# Reading a Nanobody Interface, One Mutation at a Time

The target is an alcohol dehydrogenase catalytic domain-containing protein from Lactobacillaceae, and the sequence below may be one domain of it. Alcohol dehydrogenases interconvert alcohols and aldehydes or ketones. The binder is a nanobody, a single antibody domain that grips mainly with three loops, CDR1 to CDR3. Every structure and every binding outcome here is a computer prediction; nothing was measured.

Target sequence: MKTIAINQYGSADEFTMVDMPTTEPQADEVQVAIHAFSLNPMDIAGRMGALSSPFTDLWAFPLVLGWDFAGVITKMGKAVTGFNIGDAVFGSAAPAHAANNGTYGEFITVNTKELAQLVVSGQVKLTVATLPFSVANVIKGHRSIESRHTTGKIVIHVTD

Starting nanobody sequence: QVQLQESGGGLVQAGGSLRLSCAASGSTFTFNKMGWYRQAPGKQRELVAHSPTKREPYYADSVKGRFTISRDNAKNTVYLQMNSLKPEDTAVYYCNALRIVSWDDIDLYWGQGTQVTVSS

Modelled complex:
């Protein structure tokens, strides 16, 4: 899958496009096609190497950052109940996520306890200002948060 | 108000050594990370080294084995020992400090920079 990852800790200029393997869901997990993810101050702390255990326990380079996402379930583990393929969901990845299993990409695999069903029409997509999924926009978003010039959440739109 | 003050820059011959210092004033807390970045003319600012509070120091590949970062948390001060200096190390060196306030808030501080010039 396409991801926006870092190959080392550093400035926002470390972000680059990387093809990474997609994680297959375990028995109690789902795979979500990410439609959008938000940028958080913790993403900057992660990029700059300021985090420690448990956040970094499964990290390696190239590293995909991010925790908050919204999207659509595309695969389900055999033990999953209460969800269906095609459900619109939102959630936050576990604090200790694998290096290829952050939100700055096309897919994320999460435990169902990390999810909530999104009571959503397509109108949510129309009312939220977003930036397209690109290295330039992820860099811009990080720099905007770092400078404290941001007055709201920065959301990256991956796909419709 | 937190302020970072770098010192120890200057002119040195290739193969020489310098020690940079950065003291944080106006802080009553320990930073989650302190570190050093550098920027050469016409280049982007790059990480040189950083010292997180609870992890091993990290170094850029270009400085590994030559540079050593150390930290005195009681003084809120970070040091960069630079040995075997090369002309390619010529840059403005910036001190950096990061504090995690909460999940939704971080404090990020930069110094004014100190010039390091390595003559051949």
């Amino acid at each position: 899958m396409k991801t926006i990852a870092i190959n080392q800790y550093g400035s926002a200029d470390e972000f680059t496009m990387v093809d990474m393997p997609t994680t297959e869901p375990q028995a109690d997990e789902v795979q979500v096609a990410i439609h959008a993810f938000s940028l958080n101050p913790m993403d900057i702390a992660g990029r700059m190497g300021a985090l420690s255990s448990p956040f970094t326990d499964l990290w390696a380079f190239p590293l995909v950052l991010g925790w908050d996402f919204a999207g659509v379930i595309t695969k389900m583990g055999k033990a999953v109940t209460g969800f269906n393929i095609g459900d619109a969901v939102f959630g936050s990845a576990a604090p200790a996520h694998a290096a290829n299993n952050g939100t700055y990409g096309e897919f994320i695999t999460v435990n169902t306890k990390e999810l909530a069903q999104l009571v959503v029409s397509g109108q949510v997509k129309l009312t939220v200002a977003t930036l397209p999924f690109s290295v330039a926009n992820v860099i811009k978003g990080h720099r905007s948060i770092e400078s404290r010039h941001t007055t709201g959440k920065i959301v990256i739109h991956v796909t419709d | 108000q937190v302020q970072l003050q770098e010192s120890g820059g200057g002119l040195v011959q290739a193969g020489g050594s310098l020690r940079l210092s950065c003291a944080a004033s106006g802080s009553t807390f320990t930073f989650n990370k302190m570190g050093w970045y550098r920027q050469a003319p016409g280049k982007q600012r790059e990480l040189v080294a950083h010292s997180p509070t609870k992890r091993e120091p990290y170094y850029a590949d270009s400085v590994k084995g030559r540079f050593t970062i150390s930290r005195d948390n009681a003084k809120n001060t970070v040091y960069l020992q630079m040995n075997s200096l090369k002309p390619e190390d010529t840059a403005v060196y910036y001190c950096n400090a990061l504090r995690i306030v909460s999940w939704d808030d971080i404090d990020l501080y930069w110094g004014q920079g100190t010039q390091v010039t390595v003559s051949s």

Residues are numbered sequentially along each chain, not by an antibody scheme.

The target site combines helical residues, including Pro41, Met42, Ile44, Ala45, Met48 and Glu146, with loop residues such as Tyr9, Gly49 to Ser52 and Arg148. Much of it is greasy, with exposed backbone and one positive charge, Arg148, at the edge.

In the starting model, the nanobody's CDR3 covers the greasy part with Leu98, Ile100, Trp103, Ile106 and Leu108, while Asp105 and Asp107 form salt bridges with Arg148. CDR2 reaches the loops through His50, Arg55 and Tyr58. CDR1 adds Lys33, and the framework adds Tyr37, Gln44 and Leu47.

Each variant below changes the working design, meaning the best one so far.

## 1. Arg55Lys with Tyr58Arg

Both positions are in CDR2. Arg55 hydrogen-bonds the backbone of the target's Leu51 and touches Ser52 and Thr56; Tyr58 lies against the target's Tyr9. Can two other positively charged side chains do these jobs?

Result: The variant comes out behind in the prediction, so the working design stays. Lys55 keeps Ser52 and hydrogen-bonds Thr56 but loses the Leu51 backbone, while Arg58 still meets Tyr9. Losing that backbone bond may matter, though the pair cannot be separated.

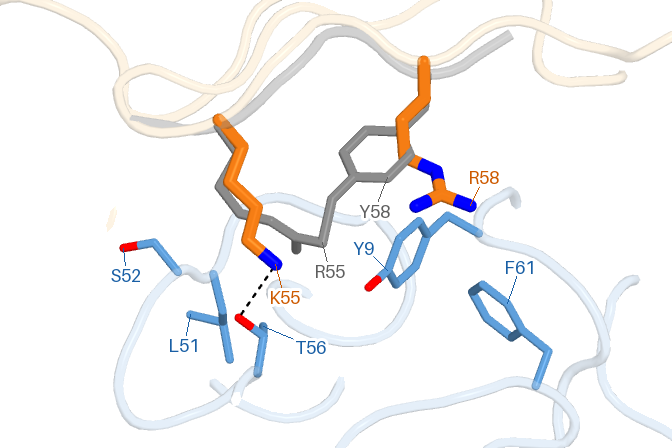
Close-up of Arg55Lys and Tyr58Arg, old side chains gray and new ones orange, near the target's Tyr9, Leu51, Ser52 and Thr56 in blue. Dashes in these pictures mark polar contacts in a single prediction; some don't hold up in repeat predictions, and the text doesn't count them.

## 2. Leu108Ile

Leu108, in CDR3, sits against the target's Met48 and Glu146. Does it matter if the same number of carbons is arranged differently?

Result: This mutation is predicted to boost binding and joins the working design. Ile108 touches the same two residues, and the backbone of the binder's Arg45 gains a hydrogen bond to the target's Ser11. The two side chains match in size and polarity, so the contacts at this position do not explain the gain.

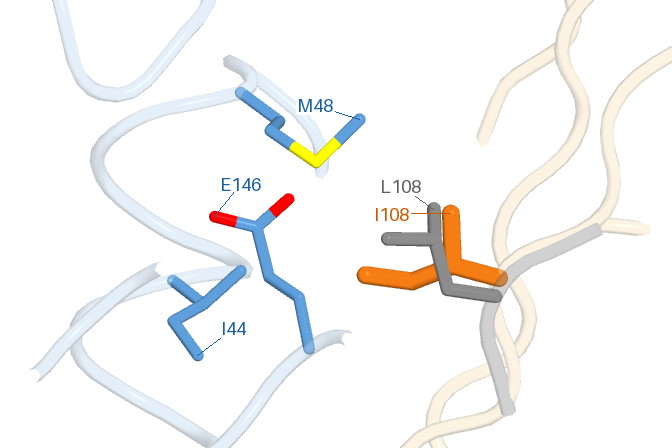
Close-up of Leu108Ile beside the target's Ile44, Met48 and Glu146.

## 3. Ile108Met

The same CDR3 position now holds isoleucine, against the target's Met48 and Glu146. Would a longer greasy side chain serve as well?

Result: Methionine is expected to reduce affinity, and Ile108 is kept. Met108 still reaches both residues, but the binder's Ile100 loses its contact with the target's Met42. Perhaps the longer side chain fits less neatly here.

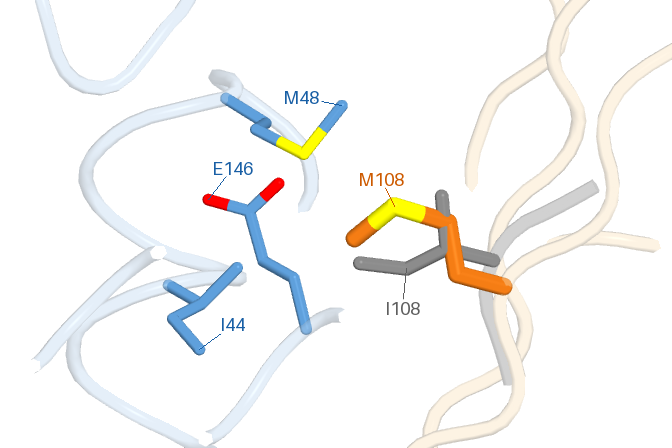
Close-up of Ile108Met beside the target's Ile44, Met48 and Glu146.

## 4. Asp105Asn

Asp105, in CDR3, forms a salt bridge with the target's Arg148. What happens when its charge is removed but its size is kept?

Result: The variant runs level with the working design in the prediction, and the mutation is not carried forward. Asn105 replaces the salt bridge with a hydrogen bond to Arg148. The charge at this position seems to add little, possibly because Asp107 also pairs with Arg148.

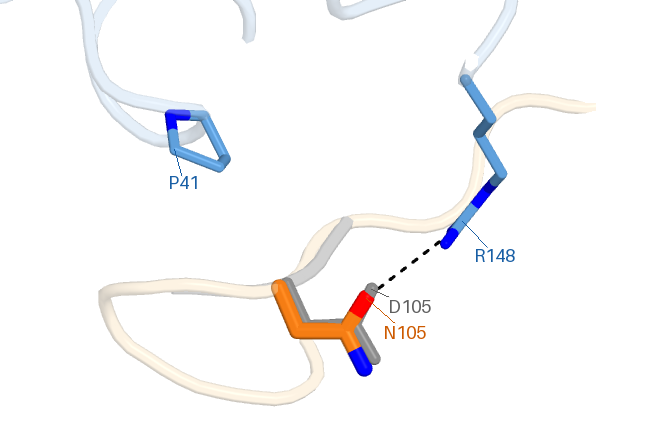
Close-up of Asp105Asn beside the target's Pro41 and Arg148.

## 5. Asp105Gln with Ile106Leu

These CDR3 neighbors do different work. Asp105 pairs with the target's Arg148; Ile106 rests on Pro41 and Ile44, and its own backbone hydrogen-bonds Arg148. Can both change together?

Result: The double variant strongly underperforms in silico and is dropped. Gln105 only grazes Pro41. Leu106 keeps its greasy contacts and adds Ala45, but its backbone bond to Arg148 is gone. Elsewhere, the binder's Leu98 loses Ala45 and Ile100 loses Met42. The damage is broad, and it cannot be assigned to either mutation.

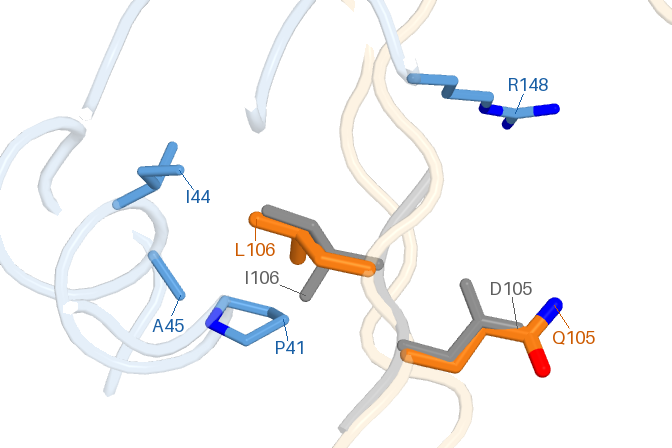
Close-up of Asp105Gln and Ile106Leu beside the target's Pro41, Ile44, Ala45 and Arg148.

## 6. Asp104Leu

Asp104, also in CDR3, makes only slight contact with the target's Pro41. Would a greasy side chain find more to hold?

Result: The mutation is predicted to diminish binding, and Asp104 stays. Leu104 grazes Asn40 as well as Pro41, but neither contact is substantial. The contacts do not account for the loss; a greasy side chain with so little to cover it may simply be a poor trade for a charged one.

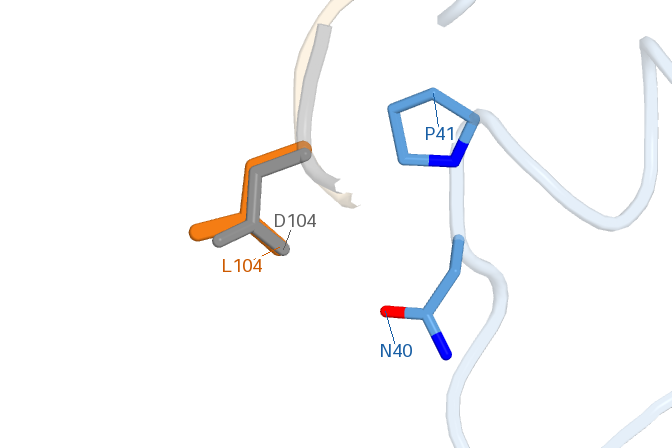
Close-up of Asp104Leu beside the target's Asn40 and Pro41.

## 7. Lys33Val

Lys33 is in CDR1. In the working design it hydrogen-bonds the backbone of the target's Met48 and lies against Ala50. Is a short, uncharged side chain a fair exchange?

Result: Valine comes out ahead in the prediction and enters the working design. Val33 gives up the hydrogen bond but keeps Ala50, and the binder's Tyr58 gains a hydrogen bond to the target's Gln8. A likely reason is that a small greasy side chain suits Ala50 better than a charged one.

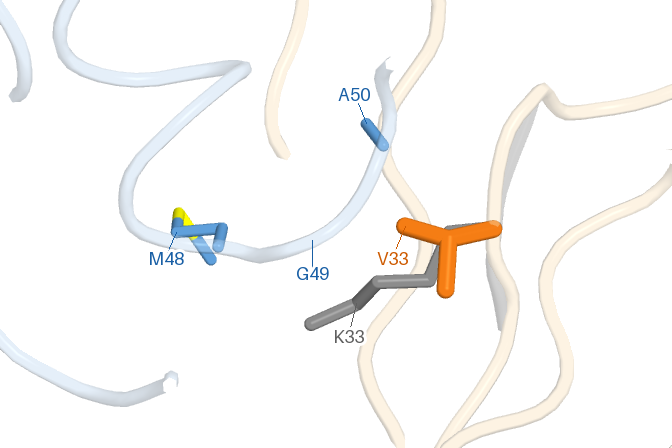
Close-up of Lys33Val beside the target's Met48, Gly49 and Ala50.

## 8. Arg55Ile

In the working design, Arg55 in CDR2 hydrogen-bonds the backbone of the target's Gly49 and Leu51 and touches Ser52. Could a greasy side chain replace it?

Result: Affinity is expected to fall sharply, so Arg55 remains. Ile55 has no lasting contact with the target, and the binder's Tyr58 loses its bond to Gln8. Isoleucine's side chain cannot hydrogen-bond, which probably explains much of the loss.

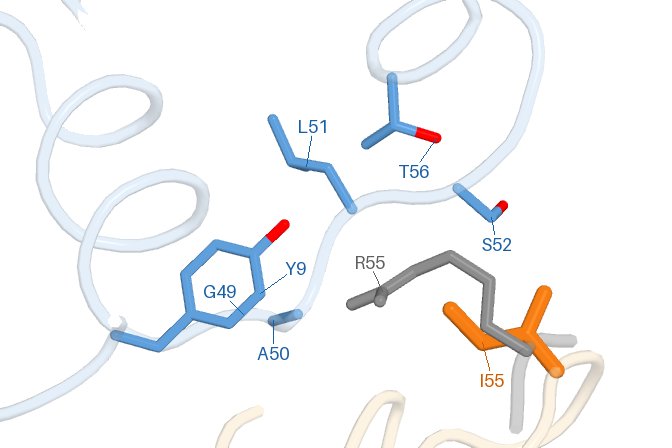
Close-up of Arg55Ile beside the target's Gly49, Ala50, Leu51 and Ser52.

## 9. Asp107Ser

Asp107, in CDR3, forms a salt bridge with the target's Arg148. Is a small polar side chain enough here?

Result: The serine variant falls far behind in the prediction, and Asp107 is retained. Ser107 makes only passing contact with Arg148, and the Tyr58 bond to Gln8 disappears again. Serine is shorter and uncharged, so the lost salt bridge is the likely cause.

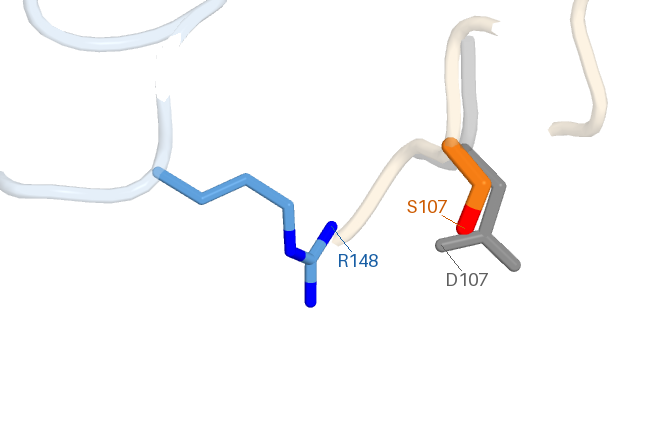
Close-up of Asp107Ser beside the target's Arg148.

## 10. Ile106Thr

Ile106 in CDR3 rests on the target's Pro41 and Ile44, while its backbone hydrogen-bonds Arg148. Can threonine, similar in shape but more polar, stand in?

Result: Threonine underperforms in silico, leaving the working design unchanged. Thr106 keeps Pro41 and the backbone bond but loses Ile44, although the binder's Ile100 picks up Leu51. The more polar side chain is probably less at home on this greasy patch.

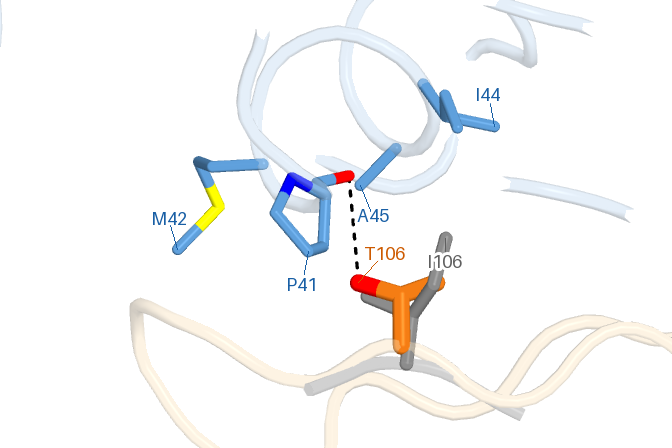
Close-up of Ile106Thr beside the target's Pro41, Met42, Ile44 and Ala45.

## 11. His50Asn with Asp105Ile

His50, in CDR2, touches the target's Tyr9 and Gly49 and hydrogen-bonds the backbone of Met48. Asp105, in CDR3, has its salt bridge with Arg148. What if one side chain shrinks and the other turns greasy?

Result: The pair is predicted to boost binding, and both mutations are carried forward. Asn50 keeps the bond to the Met48 backbone but drops the other two contacts. Ile105 only skims Pro41 and Arg148, and Tyr58 loses its bond to Gln8. Fewer contacts accompany a better prediction, so the contacts do not explain it, and the credit cannot be divided.

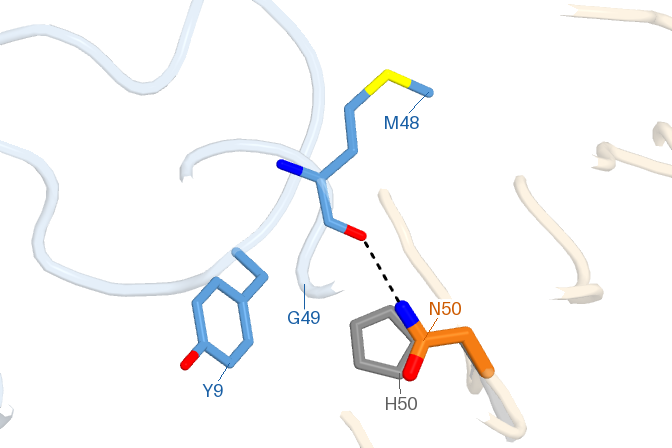
Close-up of His50Asn beside the target's Tyr9, Met48 and Gly49.

## 12. Ile106Ser

Ile106 still covers the target's Pro41 and Ile44, with its backbone bonded to Arg148. How does an even smaller polar side chain fare?

Result: Serine is expected to reduce affinity, and Ile106 stays. Ser106 touches only Pro41; both Ile44 and the backbone bond are lost. As with threonine, too little greasy surface is the probable problem.

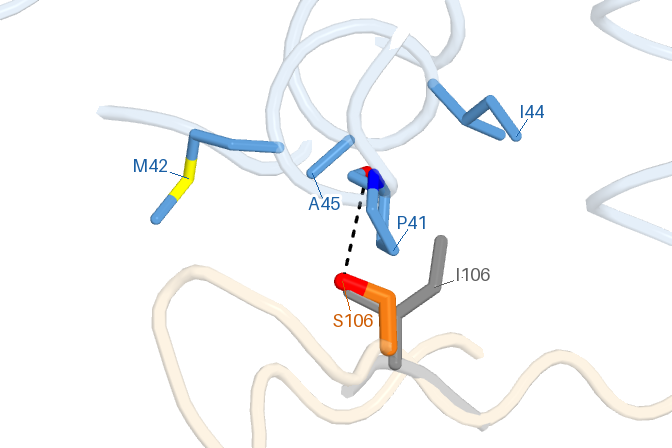
Close-up of Ile106Ser beside the target's Pro41, Met42, Ile44 and Ala45.

## 13. Trp103Phe with Ile108Phe

Both mutations are in CDR3. Trp103 spans the target's Met42, Phe55 and Trp67, and Ile108 sits on Met48 and Glu146. Can phenylalanine fill both places?

Result: Binding is predicted to diminish greatly, and neither mutation is kept. Phe103 retains only Met42, whereas Phe108 adds Ile44 to its earlier contacts. The smaller ring at 103 may reach too little of the target, but the bulk added at 108 could also contribute.

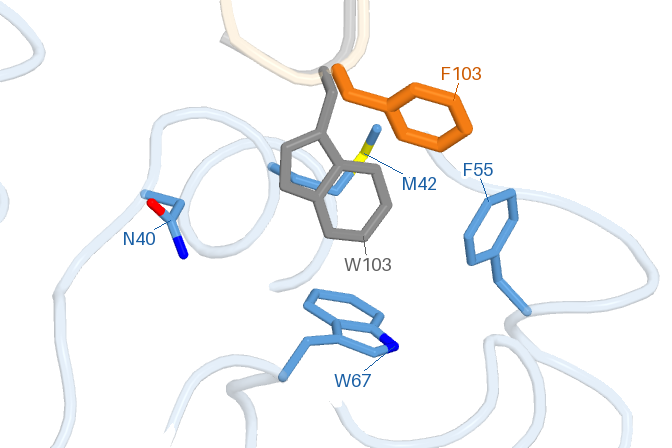
Close-up of Trp103Phe beside the target's Asn40, Met42, Phe55 and Trp67.

## 14. Asn50Phe with Ile100Pro

Asn50, in CDR2, hydrogen-bonds the backbone of the target's Met48. Ile100, in CDR3, rests on Met42 and Ala45. Does the interface tolerate a large ring at one and proline at the other?

Result: This variant trails the working design by a wide margin in the prediction, and both mutations are rejected. The model cannot place either new side chain reliably, so no contacts can be read from it. Phenylalanine cannot replace the side-chain hydrogen bond, but how much each mutation costs is unknown.

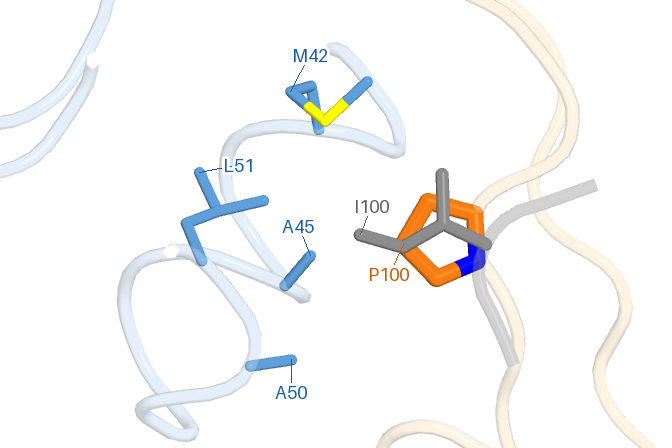
Close-up of Ile100Pro beside the target's Met42, Ala45, Ala50 and Leu51.

## 15. Ile106Phe

Ile106 has its familiar contacts: the target's Pro41 and Ile44, plus the backbone bond to Arg148. Would a larger greasy side chain cover more?

Result: It does cover more, yet it is expected to reduce affinity severely, and Ile106 stays. Phe106 keeps every earlier contact and adds Ile145. The contacts therefore do not explain the loss; excess bulk is one possibility.

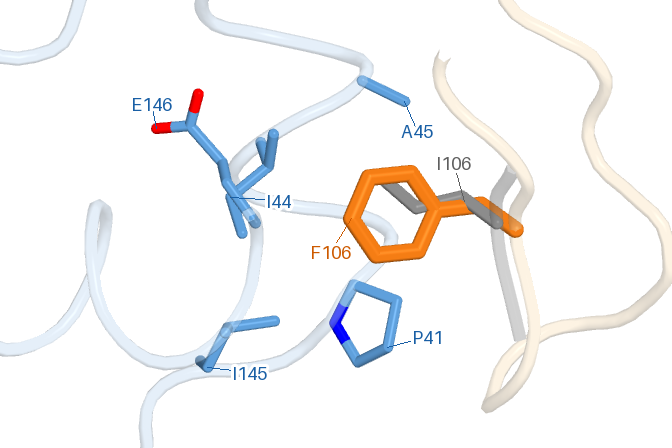
Close-up of Ile106Phe beside the target's Pro41, Ile44, Ala45 and Ile145.

## 16. Ser102Asn with Ile105Met

Both CDR3 residues sit at the margin. Ser102 lightly touches the target's Met42, and Ile105 skims Pro41 and Arg148. Do longer side chains gain a hold?

Result: The prediction shows no real difference, and the working design is unchanged. Asn102 still brushes Met42, while Met105 grazes Pro41 alone. With so little contact before or after, a flat result is unsurprising.

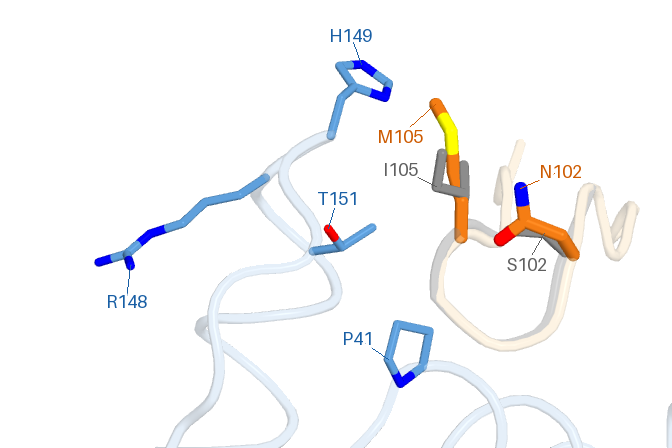
Close-up of Ser102Asn and Ile105Met near the target's Pro41, Arg148, His149 and Thr151.

## 17. Tyr58Trp

Tyr58, in CDR2, lies against the target's Tyr9. Does a larger aromatic side chain improve on it?

Result: Tryptophan performs on a par with tyrosine in silico, so Tyr58 is kept. Trp58 holds Tyr9 and adds contact with Gln8. Both side chains are aromatic, which may be why they are interchangeable here.

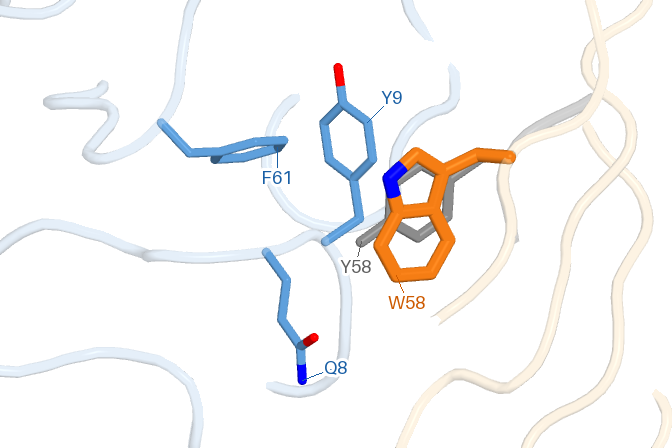
Close-up of Tyr58Trp beside the target's Gln8, Tyr9 and Phe61.

## The final design

The overall best is the starting nanobody with four mutations: Lys33Val, His50Asn, Asp105Ile and Leu108Ile. It outperforms the start by a large margin in silico, and its interface is modelled with confidence.

Final nanobody sequence: QVQLQESGGGLVQAGGSLRLSCAASGSTFTFNVMGWYRQAPGKQRELVANSPTKREPYYADSVKGRFTISRDNAKNTVYLQMNSLKPEDTAVYYCNALRIVSWDIIDIYWGQGTQVTVSS

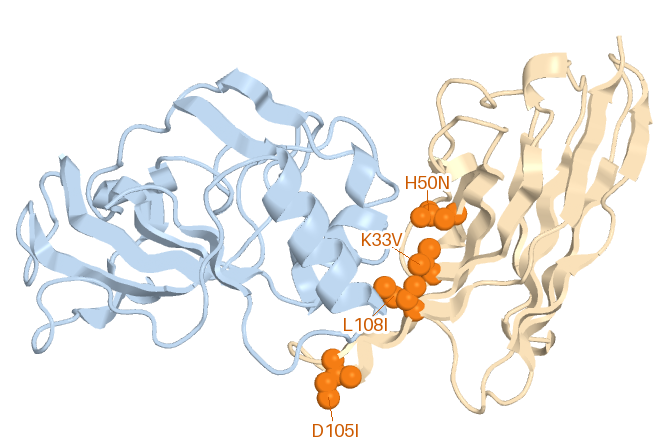
The whole final complex, target pale blue and binder pale orange, with the side chains that differ from the start as orange spheres.

## What this target wants from a binder

The predictions favor a greasy CDR3 center of well-chosen size. At 106, isoleucine beats threonine, serine and phenylalanine; leucine also fails, but only alongside Asp105Gln. At 108, isoleucine beats leucine and methionine. Trp103 and Ile100 look worth keeping, though each was replaced only as part of a pair.

Around this center, the predictions favor precise polar contacts. Arg55 should stay: its side chain holds loop backbone, and isoleucine there is very costly. Asp107 should keep its negative charge for the target's Arg148. Position 105 is more forgiving, since asparagine matches aspartate and isoleucine sits in the best design. At 50, asparagine keeps the bond to Met48's backbone, but its own benefit is unproven.

At 33, a small greasy side chain is favored beside the target's Ala50. At 58, either tyrosine or tryptophan serves. Asp104 is better left alone, despite its slight contact.

What to avoid, on these predictions, is polar or bulky replacement at 106, loss of charge at 107, and greasy replacement at 55. More contacts alone are a poor guide: Phe106 gains one and fares far worse, while the His50Asn and Asp105Ile pair loses several and fares better.